# Designing an antibody against a peptidase M15B domain

An arginine on a target loop, held by one glutamate from each antibody chain, was the most distinctive residue of this site. The target was a peptidase M15B domain-containing protein from Clostridiaceae, possibly a single domain of it. Every structure and binding effect described here was predicted by computation, not measured.

Target sequence: MLNEKTREAAVLFLRIAEDQGLEVMITETYRTQERQDYLYEQGRTRPGQVVTWTRNSQHTKRNAFDIAKNVRGEEYSDKEFFRKAAEIGEMIGLEAGYFWGDGKQDMPHFQMNRFGRIYYPEGYE

Starting antibody Fv: VH: QVQLQQSGAEVMKPGASVKISCKGTGYEFIKRPIEWVKQRPGHGLERIGEINMLSGKANYNEKFRGKATFTADKSSKTAYMQLSSLTSEDSAVYYCARDYDSESGLDYWGQGTSVTVSS VL: DVLMTQTPLSLPVSLGDQASISCRSSQSLLDDDGDNQLEWYLQKPGQSPKLLIYKGSNRASGVPDRFSGSGSGTDFTLKISRVEAEDLGVYYCFQAVSEDGTFGGGTKLEIK

Numbering runs sequentially along each chain. That arginine, R114, formed salt bridges with heavy-chain E35 and light-chain E39. Beside it, target F115 rested against CDR-L3, while CDR-H2 met target R117, Y119, E90 and M91. Heavy-chain R32 paired with target E95, and light-chain D35 with target K61.

## 1. Heavy-chain Y100N/S102T and light-chain D32G

These three mutations left predicted affinity about where it started. In CDR-H3, S102 had hydrogen-bonded to target E95 and Q111, whereas threonine lay against target W100, and heavy-chain D101 gained a backbone hydrogen bond to that tryptophan. Position 100 made no steady contact either way, and glycine in CDR-L1 gave up a contact with target N3. Gains and losses may have cancelled, and the starting design stayed.

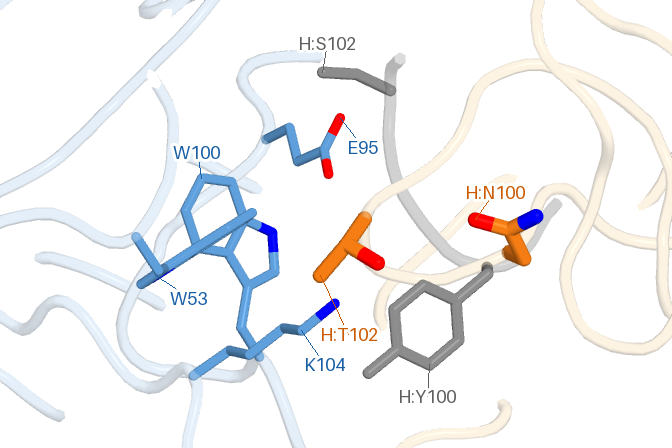
Heavy-chain Y100N/S102T near target W53, E95, W100 and K104, with the old binder overlaid on the new pose, old side chains gray, new ones orange and target residues blue. In every panel, a dashed line is a polar contact in that particular model; the discussion ignores those that don't recur across predictions.

## 2. Heavy-chain S104T

S104T scored on a par with the starting design and was not kept. Serine and threonine at this CDR-H3 position both only grazed target R114, so the added methyl group apparently had little to grip.

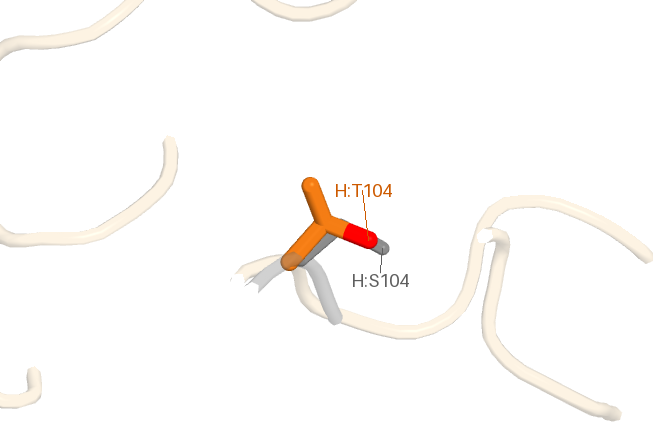
Heavy-chain S104T, with no target residue near enough to draw.

## 3. Heavy-chain K57L

With K57L in CDR-H2, predicted affinity hardly moved. Lysine had lain against target Y119, and leucine reached Y120 as well. A hydrophobic side chain suits aromatic neighbours, but the wider contact brought no clear benefit, so lysine stayed.

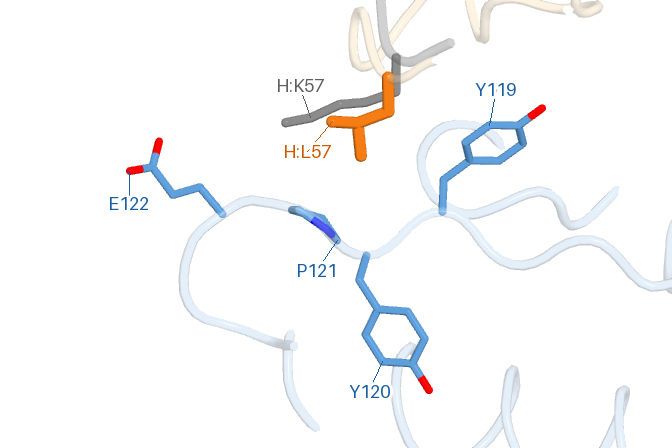
Heavy-chain K57L beside target Y119, Y120, P121 and E122.

## 4. Heavy-chain N59D

N59D was superior by the score and became the best design so far. In CDR-H2, asparagine had hydrogen-bonded to target R117, and aspartate formed a salt bridge with it. A charged partner for the arginine plausibly helped, although heavy-chain E50 lost its own bridge to R117. Heavy-chain Y100 also gained a hydrogen bond to target D102, so the benefit may not have been purely local.

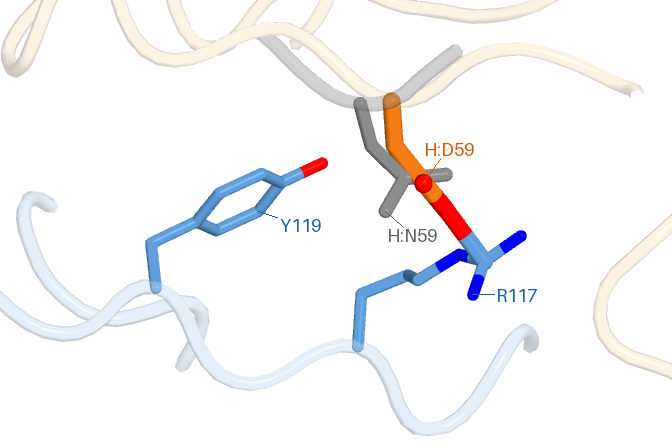
Heavy-chain N59D with target R117 and Y119.

## 5. Light-chain A96S

A96S made no appreciable difference to predicted affinity. Alanine in CDR-L3 had touched target F115, while serine touched both F115 and R114. Either small side chain seemed to fit, and the N59D design remained the reference.

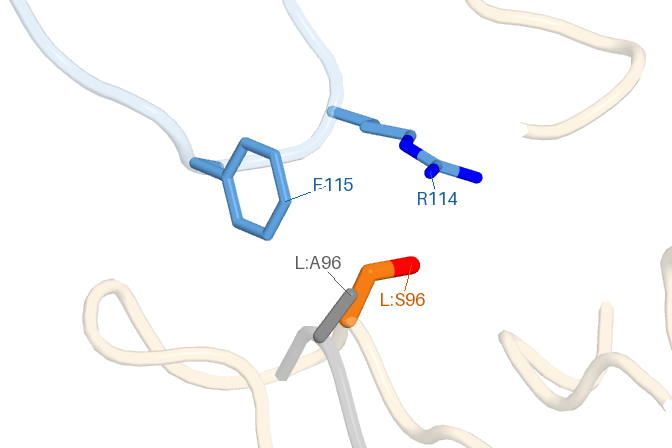
Light-chain A96S next to target R114 and F115.

## 6. Heavy-chain L106A

By the score, L106A was level with the best design so far and was set aside. Leucine and alanine at this CDR-H3 position each barely reached target R114, suggesting that leucine's bulk contributed little. Heavy-chain E35 and E50 regained salt bridges to the target arginines, while the bond from heavy-chain Y100 to target D102 disappeared.

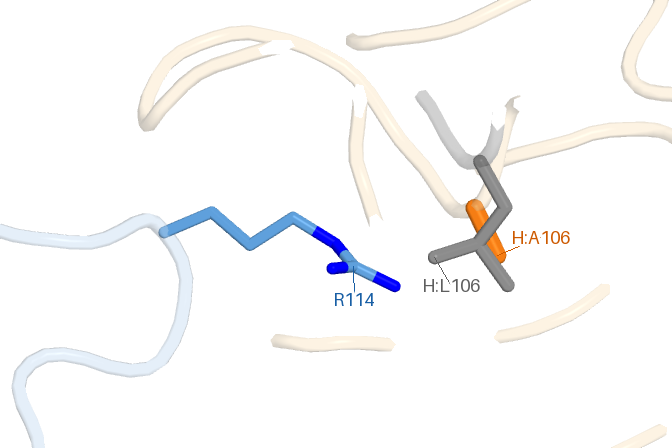
Heavy-chain L106A near target R114.

## 7. Light-chain D32P

Predicted affinity was essentially unchanged by D32P. Proline in CDR-L1 settled against target N3, which aspartate had only brushed in the best design so far, but light-chain A96 lost contact with target F115. The N3 contact seemed to matter little, and aspartate stayed.

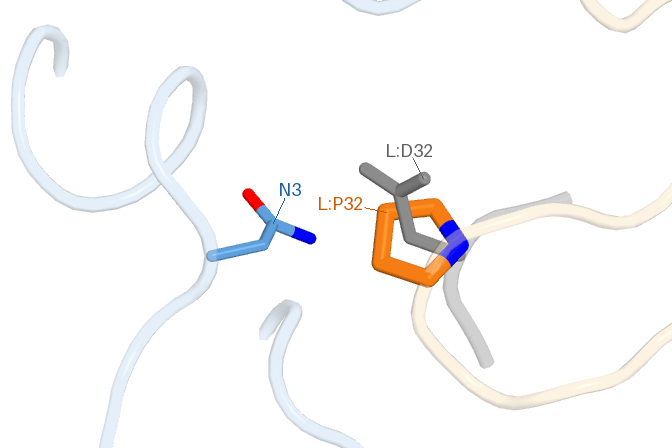
Light-chain D32P beside target N3.

## 8. Heavy-chain K57S

K57S also scored much like the best design so far and was not adopted. Serine still touched target Y119, as lysine had. Since leucine had been tolerated too, this CDR-H2 contact appeared to need neither length nor positive charge.

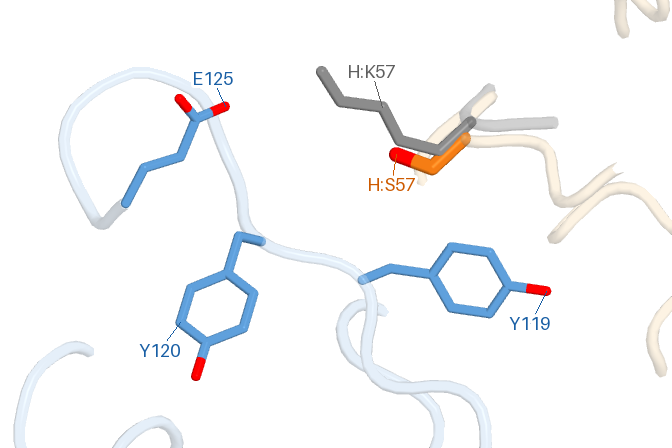
Heavy-chain K57S with target Y119, Y120 and E125.

## 9. Heavy-chain K57E and light-chain K55I/S98G

This combination was inferior by the score and was dropped. Glutamate kept lysine's contact with target Y119. Isoleucine in CDR-L2 removed a positive charge near target K61 but scarcely touched that residue, and position 98 in CDR-L3 only skimmed target F115 before and after. These contacts did not explain the decline. Repulsion between the new glutamate and nearby target E125 was conceivable, but no mutation was tested alone.

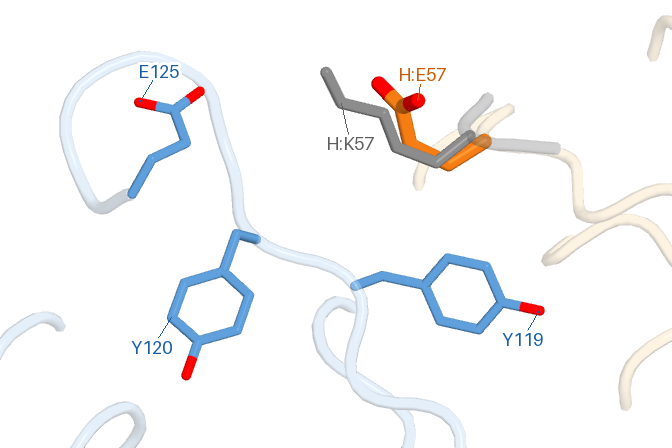
Heavy-chain K57E near target Y119, Y120 and E125.

## 10. Heavy-chain K31Y/D59H and light-chain A96S

Predicted affinity was far higher with these mutations, and all three were carried forward. In CDR-H1, K31 had rested on target F99. Tyrosine kept that contact, added one with target E90 and hydrogen-bonded to target E87. Its ring and hydroxyl plausibly suited this mixed aromatic and acidic patch.

Histidine at 59 replaced aspartate's salt bridge to target R117 with a hydrogen bond, while heavy-chain E50 regained its bridge to R117 and heavy-chain E35 its bridge to target R114. Light-chain S96 again touched target R114 and F115. Because A96S alone had been neutral, the gain probably involved the heavy-chain mutations, though neither could be credited separately.

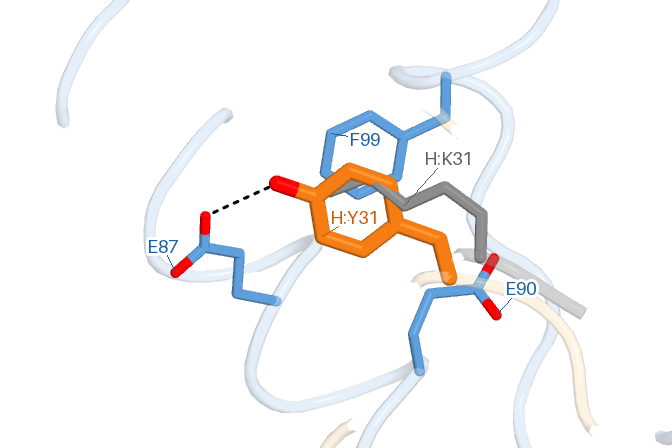
Heavy-chain K31Y with target E87, E90 and F99.

## 11. Heavy-chain H59W/D101E and light-chain D35N

These mutations lowered predicted affinity and were discarded. Tryptophan still lay against target R117 but lacked histidine's hydrogen bond. Asparagine in CDR-L1 gave up aspartate's salt bridge to target K61. In CDR-H3, D101 had sat near the like charge of target E95, whereas glutamate made a backbone hydrogen bond to E95 and touched target R114. Heavy-chain E35 lost its bridge to R114 as heavy-chain D99 gained one. The lost polar contacts may have been costly, but the cause could not be isolated.

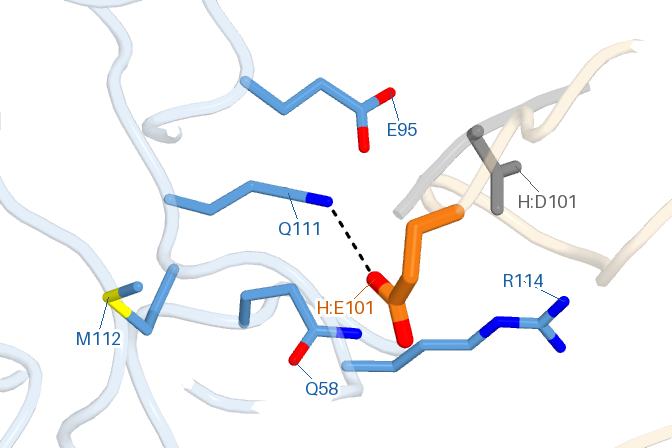
Heavy-chain D101E among target Q58, E95, Q111, M112 and R114.

## 12. Heavy-chain Y27F

Y27F was neither superior nor inferior by the score, so tyrosine stayed. Both rings at this CDR-H1 position made only marginal contact with target F99, and the hydroxyl seemed dispensable.

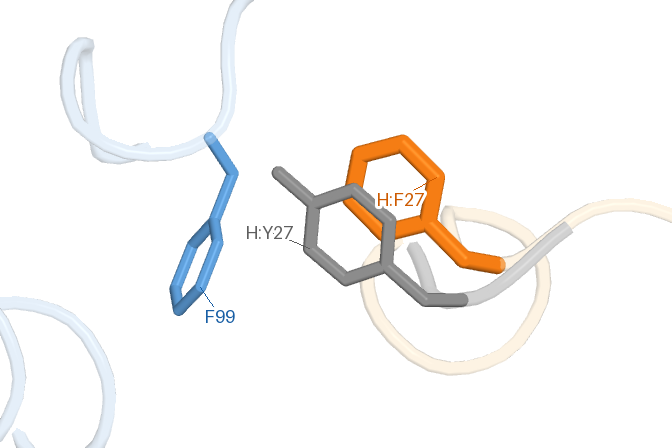
Heavy-chain Y27F near target F99.

## 13. Heavy-chain D99S

After D99S, predicted affinity remained about the same, and the mutation was left behind. Aspartate in CDR-H3 had been just within reach of target R114, and serine made no steady contact. Heavy-chain E35 and light-chain E39 already paired with that arginine, perhaps making a third acid unnecessary.

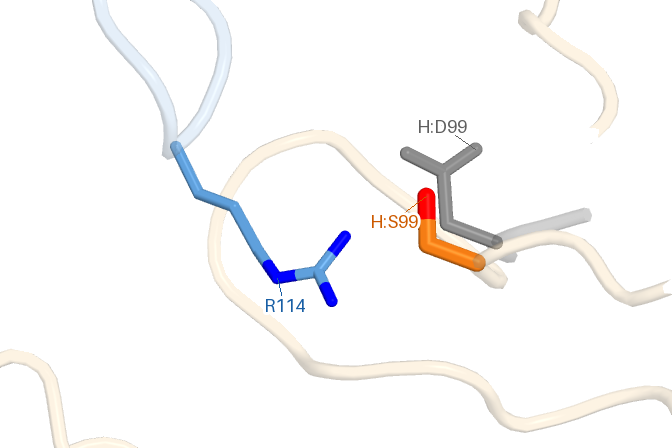
Heavy-chain D99S near target R114.

## 14. Heavy-chain D101S

D101S roughly matched the best design so far and did not replace it. Serine removed the negative charge near target E95 and only lightly touched E95 and Q111. Heavy-chain D99 gained a salt bridge to target R114, but heavy-chain S102 lost a backbone hydrogen bond to it, possibly offsetting any electrostatic relief.

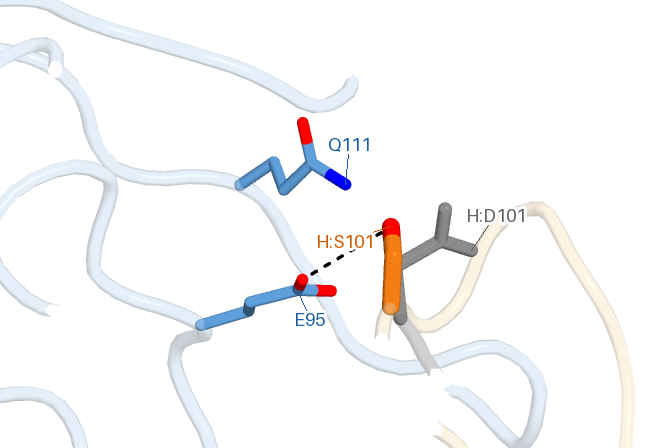
Heavy-chain D101S with target E95 and Q111.

## 15. Heavy-chain D101G

D101G gave higher predicted affinity and was kept. Glycine removed the like charge near target E95 and itself hardly touched E95 or R114. Heavy-chain D99 gained a salt bridge to R114, and heavy-chain S102 gained a hydrogen bond to its backbone. Serine had also removed the charge and allowed the D99 bridge, so those changes were probably insufficient. Glycine's small size or backbone freedom may have let CDR-H3 settle more favorably.

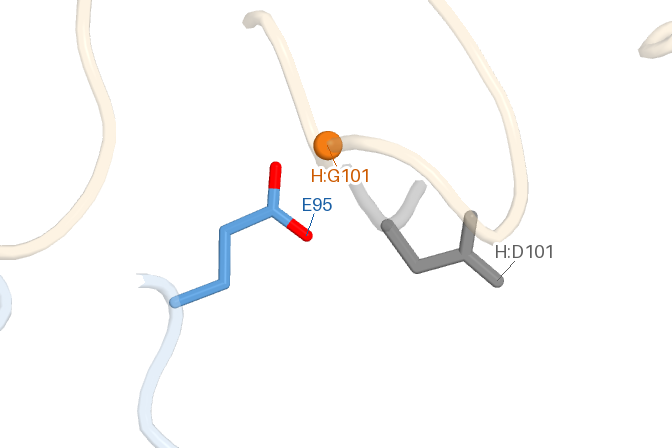
Heavy-chain D101G beside target E95.

## The resulting antibody

The best design overall carried heavy-chain K31Y/N59H/D101G and light-chain A96S. Its predicted affinity was far higher than at the start, and its interface was modelled with confidence.

Final sequence: VH: QVQLQQSGAEVMKPGASVKISCKGTGYEFIYRPIEWVKQRPGHGLERIGEINMLSGKAHYNEKFRGKATFTADKSSKTAYMQLSSLTSEDSAVYYCARDYGSESGLDYWGQGTSVTVSS VL: DVLMTQTPLSLPVSLGDQASISCRSSQSLLDDDGDNQLEWYLQKPGQSPKLLIYKGSNRASGVPDRFSGSGSGTDFTLKISRVEAEDLGVYYCFQSVSEDGTFGGGTKLEIK

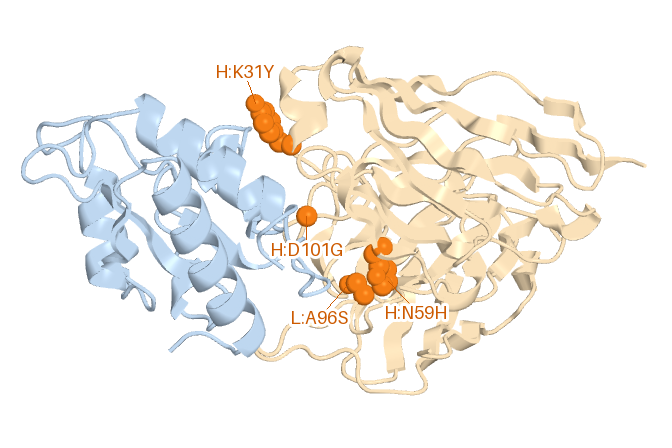
The final complex, with the target pale blue, the binder pale orange and side chains differing from the start as orange spheres.

## What this target wants from a binder

The predictions favored acidic partners for the target's basic residues: heavy-chain E35 and D99 and light-chain E39 for R114, heavy-chain E50 for R117, and light-chain D35 for K61. Of these, D99 proved replaceable when tested. At heavy-chain 59, they favored a polar partner for R117, either aspartate or, in combination, histidine.

The target's acidic patch was met by heavy-chain Y31, reaching E87 and F99, and by heavy-chain R32, bridging E90 and E95. Near E95, glycine was preferred at heavy-chain 101, beside the hydrogen-bonding S102. Hydrophobic contacts came from heavy-chain L54 on target M91 and light-chain F94 on target F115.

Extra contact at heavy-chain 57 or light-chain 32 offered little predicted gain. The changes to avoid, tentatively because they were tested only in groups, were an acid at heavy-chain 57 or 101 and the loss of polar bonds to target R117 and K61.